NusB is a transcription antitermination protein, in this case from Gammaproteobacteria. Its site was a mostly helical surface, with nonpolar and aromatic side chains set among polar and acidic ones, and the binder was a nanobody. Every structure and outcome described here was predicted, and none rests on a binding measurement.

Target sequence: MGKSSINVWARRRARRALMQAVYAWQMTDGDVADIAAQFDGSEHLKRADEDYFNECLRGVLAGVDELDPLFEPYLDRRIDQLDYVERAILRAGSYEMKARLDVPVRVVIDEWVELAKRFGAQDSFRYINGVLDRVARDVRGTELAPATPSADNGLQQSPAQPGG

Starting nanobody, numbered sequentially rather than by an antibody scheme: QVQLQESGGGLVQPGGSLRLSCAASGFTFNKYVMSWVRQAPGEGREWVSDIVGPLPVIFYADSVKGRFTIARDNVKNTLYLLMDSLKSDDTAVYYCARRPPGVRGSLDGYDHWGQGTQVTVSS

In silico complex, binder last:
Amino acid sequence: MGKSSINVWARRRARRALMQAVYAWQMTDGDVADIAAQFDGSEHLKRADEDYFNECLRGVLAGVDELDPLFEPYLDRRIDQLDYVERAILRAGSYEMKARLDVPVRVVIDEWVELAKRFGAQDSFRYINGVLDRVARDVRGTELAPATPSADNGLQQSPAQPGG
Amino acid sequence: QVQLQESGGGLVQPGGSLRLSCAASGFTFNKYVMSWVRQAPGEGREWVSDIVGPLPVIFYADSVKGRFTIARDNVKNTLYLLMDSLKSDDTAVYYCARRPPGVRGSLDGYDHWGQGTQVTVSS
């Protein structure tokens, strides 16, 4: 009941910081340790779930070669032609879907789409939503399994409300 | 059409403070990496600080961390560098520079540079 609201906001701040850190890594070709050190104790992590942030940052940056193949088949362009905010969102969102099974898939999609609405290009959130829905079918198919599974393990649930 | 113009440099004593400004025009300011880069006499250019992305992510070189603050005003389209606790090693021409998204942070990656403003920390 009241427990979720505190963890939810700290978790949302961690996702925003994670988006920022992955974005900055892409923009600067920085080392993982340097990126993490710049965020440690910074305003970016104020009131954020720092453990969640640091675990996810390490997982995303160390695992880009495993993450990009999860969403790349569903892009309408090459990954190096993606806007860097969109790229960061797809990388971090795909990581959370794959590695954080404790987070319901609808929550993952809604939270990362909301960040795309707030910080991405106009209307890019629809594109992000479509791509993440496809990734979810591949890595969370059991959680999304409808009463009548399709060849693509079709997505049968409505997204949860976007986080703010 | 893209223009970057620095101002605010000058002569200051060790321990002093200066505020540099960079007026930017001709592009969408928050879609680029905006940087301060400096060049001391007889040396190569040295990256000082970045401000990156829409929520900004801010990075500093170790040599200036804790003493310098980068900021921007998206309404005025102006980048700032607030320099405190200046040392003689900070003497340099300070450049405002723009780097396209996804380009490495090397000097070859900046596509526009200002003309620079001289900062001199005496003695």
């Amino acid at each position: 009941m009241g427990k979720s609201s505190i963890n939810v906001w700290a978790r949302r701040r961690a996702r925003r910081a994670l988006m920022q850190a992955v974005y900055a890594w892409q923009m600067t070709d920085g080392d993982v340790a340097d990126i993490a050190a710049q965020f440690d104790g910074s305003e970016h992590l104020k009131r954020a779930d720092e453990d969640y942030f640091n675990e996810c940052l390490r997982g995303v940056l160390a695992g880009v070669d495993e993450l990009d193949p999860l969403f790349e088949p569903y892009l309408d362009r090459r990954i190096d032609q993606l806007d860097y905010v969109e790229r960061a969102i797809l990388r971090a969102g795909s990581y959370e879907m794959k590695a954080r099974l404790d987070v319901p898939v609808r929550v993952v999609i809604d939270e990362w789409v909301e960040l795309a609405k707030r910080f991405g290009a106009q209307d890019s959130f629809r594109y992000i939503n479509g791509v993440l829905d496809r990734v979810a079918r591949d890595v969370r198919g059991t959680e999304l399994a409808p009463a009548t599974p399709s060849a693509d393990n079709g997505l049968q649930q409505s997204p949860a409300q976007p986080g703010g | 059409q893209v223009q970057l113009q620095e101002s605010g440099g000058g002569l200051v004593q060790p321990g002093g403070s200066l505020r540099l400004s960079c007026a930017a025009s001709g592009f969408t300011f928050n879609k680029y990496v905006m940087s301060w880069v400096r060049q001391a006499p007889g040396e190569g250019r040295e990256w000082v600080s970045d401000i990156v992305g829409p929520l900004p992510v801010i990075f500093y070189a170790d040599s200036v961390k804790g003493r310098f603050t980068i900021a921007r005003d998206n309404v005025k389209n102006t980048l700032y560098l607030l320099m405190d606790s200046l040392k003689s090693d900070d003497t340099a021409v300070y450049y405002c520079a723009r780097r396209p998204p996804g380009v490495r942070g090397s000097l070859d990656g900046y596509d526009h540079w200002g003309q620079g403003t001289q900062v001199t920390v005496s003695s």

In the starting model, binder residues V33 in CDR1, V52 in CDR2 and P101 in CDR3 gathered around target M27. Binder L55, V57 and F59, all in CDR2, together covered target Q20, A24, I35, Q38, F39 and F119. The backbones of binder Y60 and G102 made hydrogen bonds to target Q38 and Y84, respectively, and binder R104 formed a salt bridge with target D29. Each candidate was made from the best design so far, the incumbent, and compared with it.

The predicted result of P101I was, in a word, worse. The CDR3 proline had rested against target M27 and Y84, whereas the isoleucine candidate could not be placed reliably. A branched side chain may have been a poor substitute for the compact ring, which also restrains the backbone.

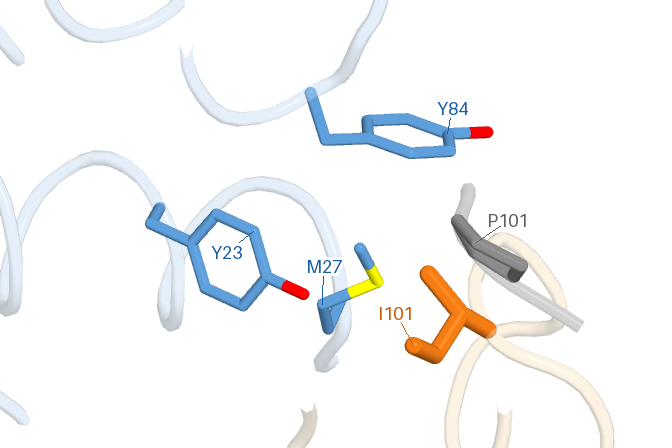
P101I beside target Y23, M27 and Y84, with the old side chain gray, the new one orange and target residues blue. Only one of the repeated predictions is pictured each time, with dashes for its possible hydrogen bonds; some don't hold up in repeat predictions, and the text doesn't count them.

The computed effect of K31Q and G105R together was a large improvement in target engagement, and this candidate became the incumbent. In CDR1, K31 had made no lasting contact, and Q31 only grazed target M27. In CDR3, position 105 brushed target T28 both before and after. Such light contacts did not explain the gain, and neither replacement could be credited alone.

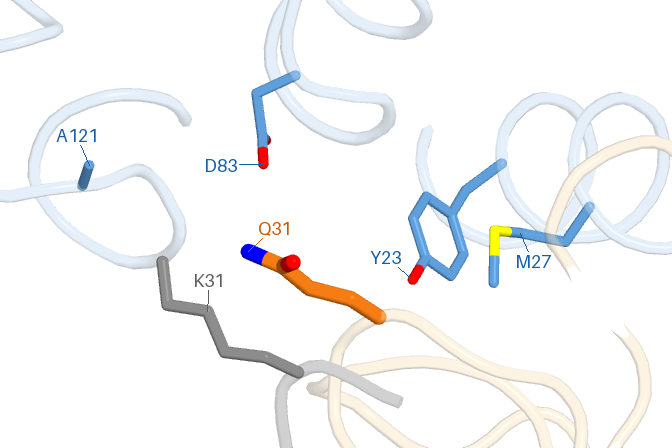
K31Q with target Y23, M27, D83 and A121.

Following G102F, the nanobody was expected to bind far less tightly. In the incumbent, this CDR3 glycine shared a backbone-to-backbone hydrogen bond with target M27; with phenylalanine, no dependable binding arrangement emerged. So close an approach of main chains probably left little room for a side chain, or required a bend that glycine adopts most easily.

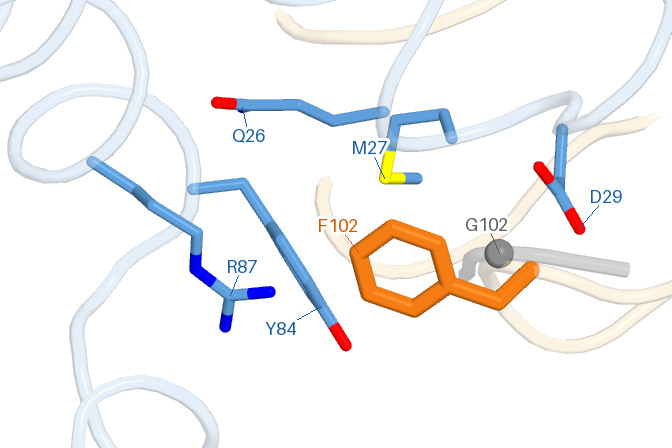
G102F with target Q26, M27, D29, Y84 and R87.

In this binder, P100L reduced predicted binding. Proline and leucine alike made only glancing contact with target M27, so direct packing offered no explanation. The proline may instead have helped to hold CDR3 in shape.

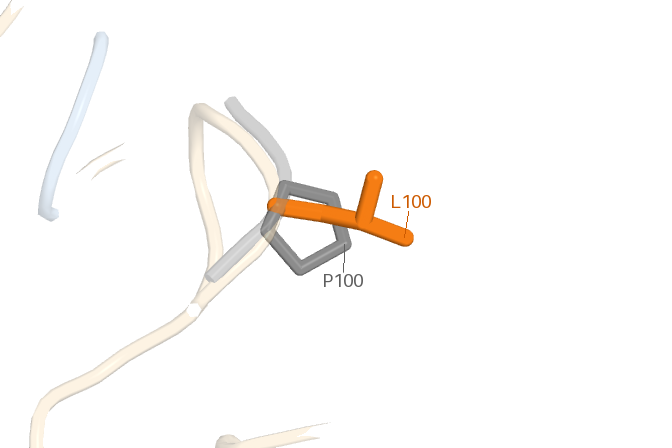
P100L, with no target residue near enough to be drawn.

With V52A and P101W combined, modelled affinity sank far below the incumbent's. Binder V52 had lain against target M27 and T28, and binder P101 against M27 and Y84, but the candidate's position on NusB was uncertain. Removing carbon at one point around the methionine while adding bulk at another plausibly spoiled the fit, although the two effects could not be separated.

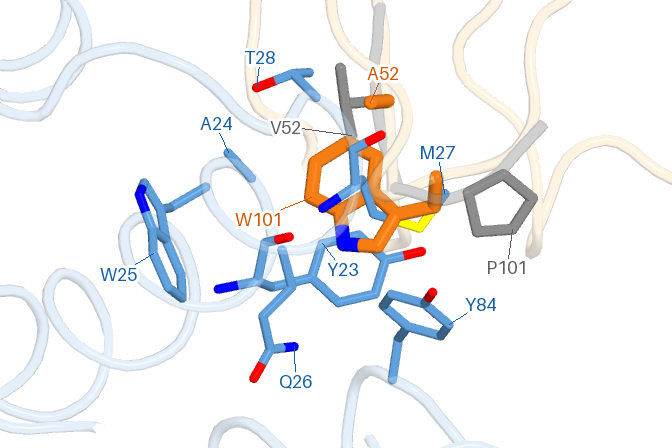
V52A and P101W laid onto the earlier design's pose, with target Y23, A24, W25, Q26, M27, T28 and Y84.

The P101F candidate was dropped, being predicted to bind worse. Phenylalanine kept the proline's contact with target M27 but lost Y84. Elsewhere, binder L55 gained target M19, while binder V33, P54 and R104 lost their packing against target M27, Y23 and D29, respectively. The larger ring appeared to unsettle all three binding loops.

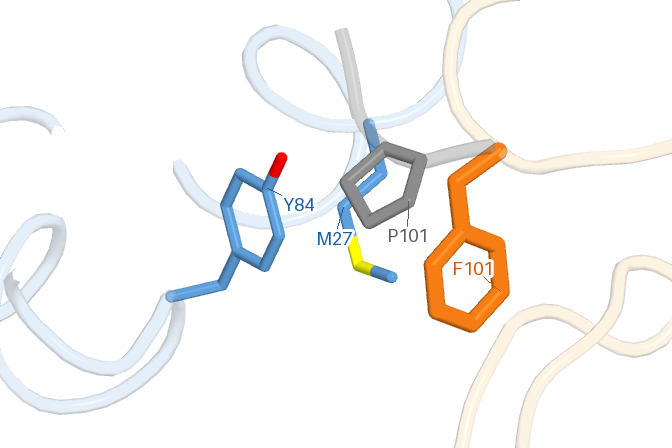
P101F beside target M27 and Y84.

Put briefly, the prediction for F59Y was far worse. The CDR2 phenylalanine had nestled against target A24, I35 and Q38, and the tyrosine candidate yielded no trustworthy model of the complex. Tyrosine adds only a hydroxyl, but burying that group without a hydrogen-bond partner is costly, and this largely nonpolar patch may have offered none.

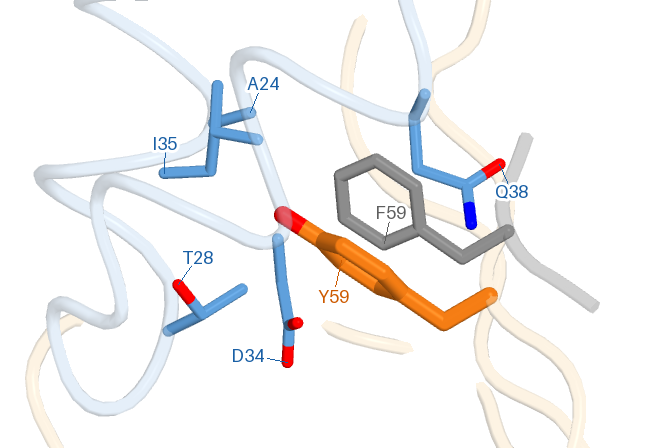
F59Y with target A24, T28, D34, I35 and Q38.

The effect of V33M on modelled engagement was a large reduction. The CDR1 valine had packed against target M27, whereas methionine merely skimmed M27 and T28. A longer, more flexible chain thus made poorer contact, suggesting that valine's compact shape mattered more than nonpolar character alone.

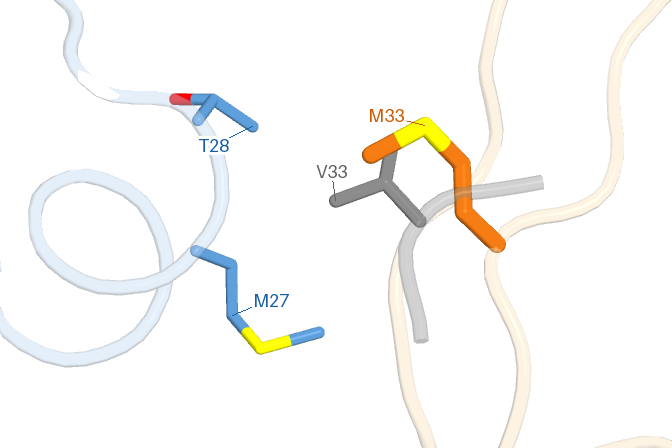
V33M beside target M27 and T28.

After V103L, the nanobody was predicted to hold NusB less tightly. Either side chain at this CDR3 position scarcely reached target M27 and T28, and binder F59 even gained contact with target F39. The contacts left the decline unexplained.

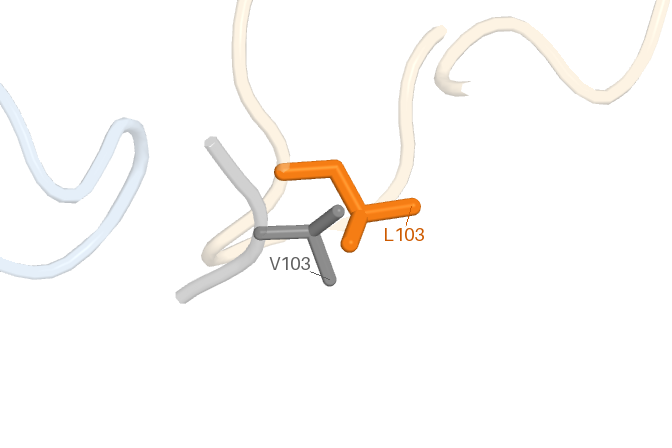
V103L, with no target residue close enough to appear.

F29L boosted predicted binding and was carried forward alongside Q31 and R105. Neither residue at this CDR1 position touched the target consistently. In CDR2, however, binder L55 gained target V85 and binder F59 gained target F39, while binder P54 lost target Y23. The benefit was presumably indirect, perhaps arising from a change in how the loops settled against one another.

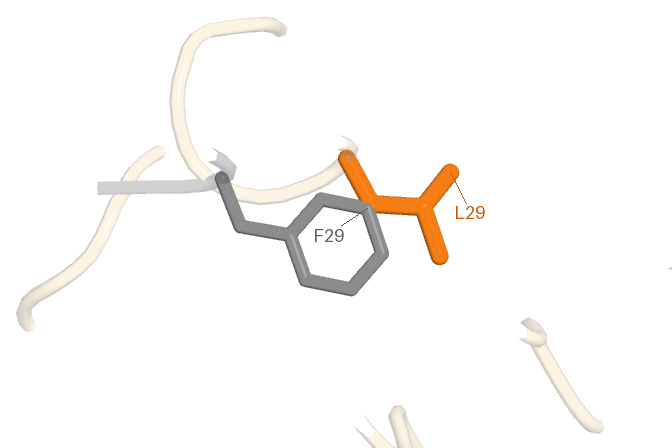
F29L, with no target residue within drawing distance.

The G102N candidate's computed affinity fell far below that of the new incumbent. Asparagine preserved the main-chain hydrogen bond to target M27, but binder R104 no longer lay against target D29. Keeping that bond was therefore not enough. As with phenylalanine, adding a side chain here may have distorted CDR3.

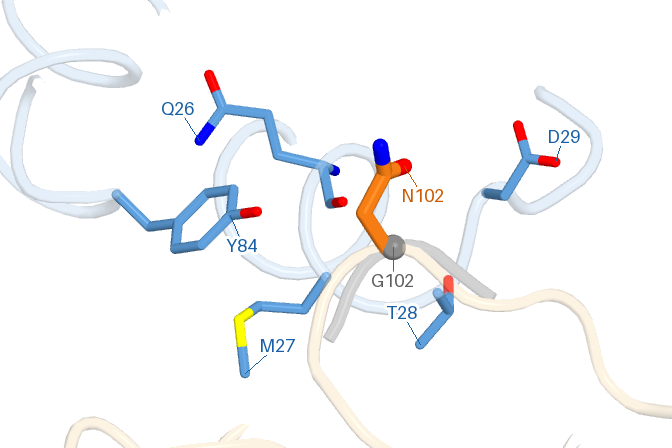
G102N with target Q26, M27, T28, D29 and Y84.

P101F, now made in the L29 background, was again set aside for weaker predicted binding. This time phenylalanine retained both of the proline's partners, target M27 and Y84. Yet binder V33, L55 and R104 lost packing against target M27, V85 and D29, respectively. The recurring losses at V33 and R104 suggested that the ring was accommodated at its neighbours' expense.

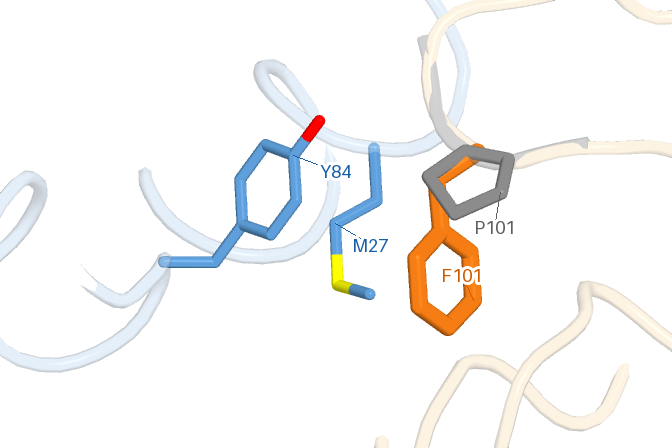
P101F with target M27 and Y84.

For V33Y with R104Y, the computed verdict was, in short, much worse. The pair removed both the valine that met target M27 and the arginine that paired with target D29, and no convincing bound orientation was found. Tyrosine may have been too bulky at position 33, and it could not supply a positive charge at 104, but the share of each replacement remained unknown.

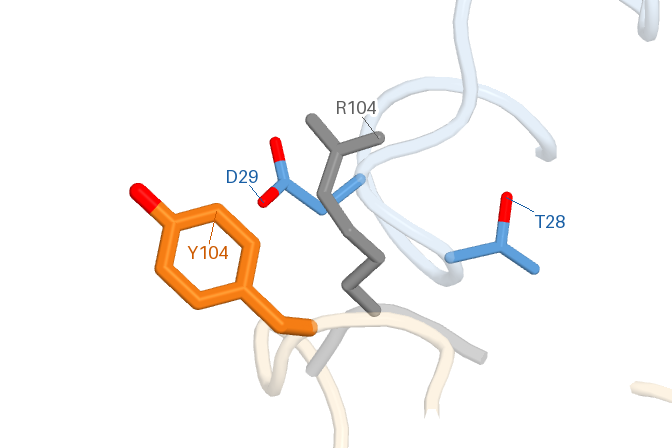
R104Y laid onto the earlier design's pose, with target T28 and D29.

The effect of L55F on predicted engagement was an improvement, making this candidate the incumbent. The CDR2 leucine had contacted target Q20, Y23, V85 and F119; phenylalanine exchanged V85 for M19 and kept the others. Binder P54 regained target Y23, although binder F59 lost target F39 and binder Y60 lost its backbone hydrogen bond to target Q38. A broad aromatic face probably suited the target's methionine and aromatic rings well enough to outweigh those losses.

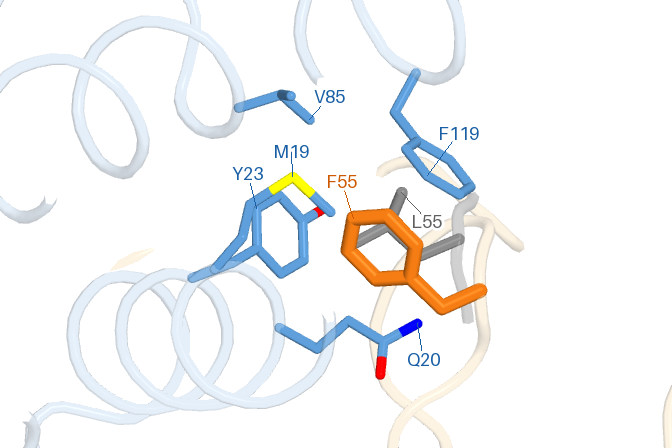
L55F among target M19, Q20, Y23, V85 and F119.

Following F59H, binding was expected to be far weaker. Of the phenylalanine's target partners, histidine kept Q38 but lost the nonpolar A24 and I35. Taken with the tyrosine result, this implied that a ring alone was insufficient and that the patch disfavored added polarity.

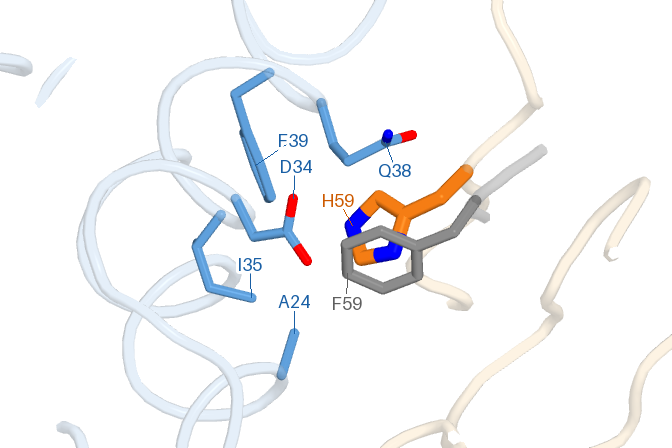
F59H with target A24, D34, I35, Q38 and F39.

The best design of the series carried F29L, K31Q, L55F and G105R. It ranked far above the start in the predictions, and its interface was modelled with confidence.

Final sequence: QVQLQESGGGLVQPGGSLRLSCAASGFTLNQYVMSWVRQAPGEGREWVSDIVGPFPVIFYADSVKGRFTIARDNVKNTLYLLMDSLKSDDTAVYYCARRPPGVRRSLDGYDHWGQGTQVTVSS

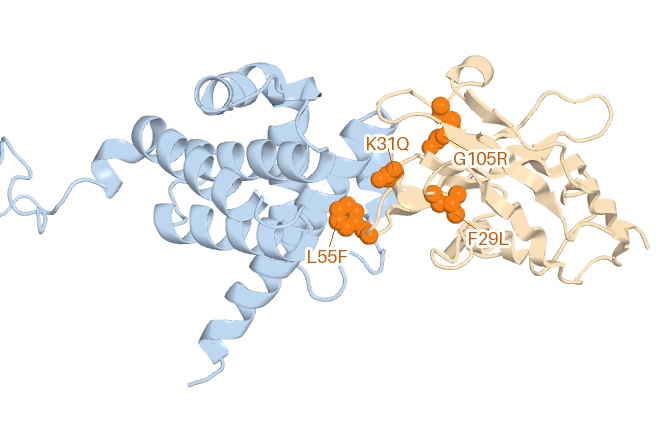
The whole final complex, with the target pale blue, the binder pale orange and side chains that differ from the start shown as orange spheres.

The predictions favored a binder that surrounded target M27 with compact nonpolar side chains, supplied by V33, V52 and P101, and met its backbone with glycine at 102. In CDR2 they favored phenylalanine at 55, against target M19, Q20, Y23 and F119, and at 59, against target A24, I35 and Q38. Binder P54 and V57 added packing, and R104 supplied a positive charge opposite target D29, although these residues, like V52, were never varied alone. Away from the main contacts, the preferred binder had L29 and the Q31 and R105 pair, and kept P100 and V103. The changes to avoid, on this computed evidence, were larger residues at binder positions 33 and 101, a side chain at 102, and a more polar ring at 59.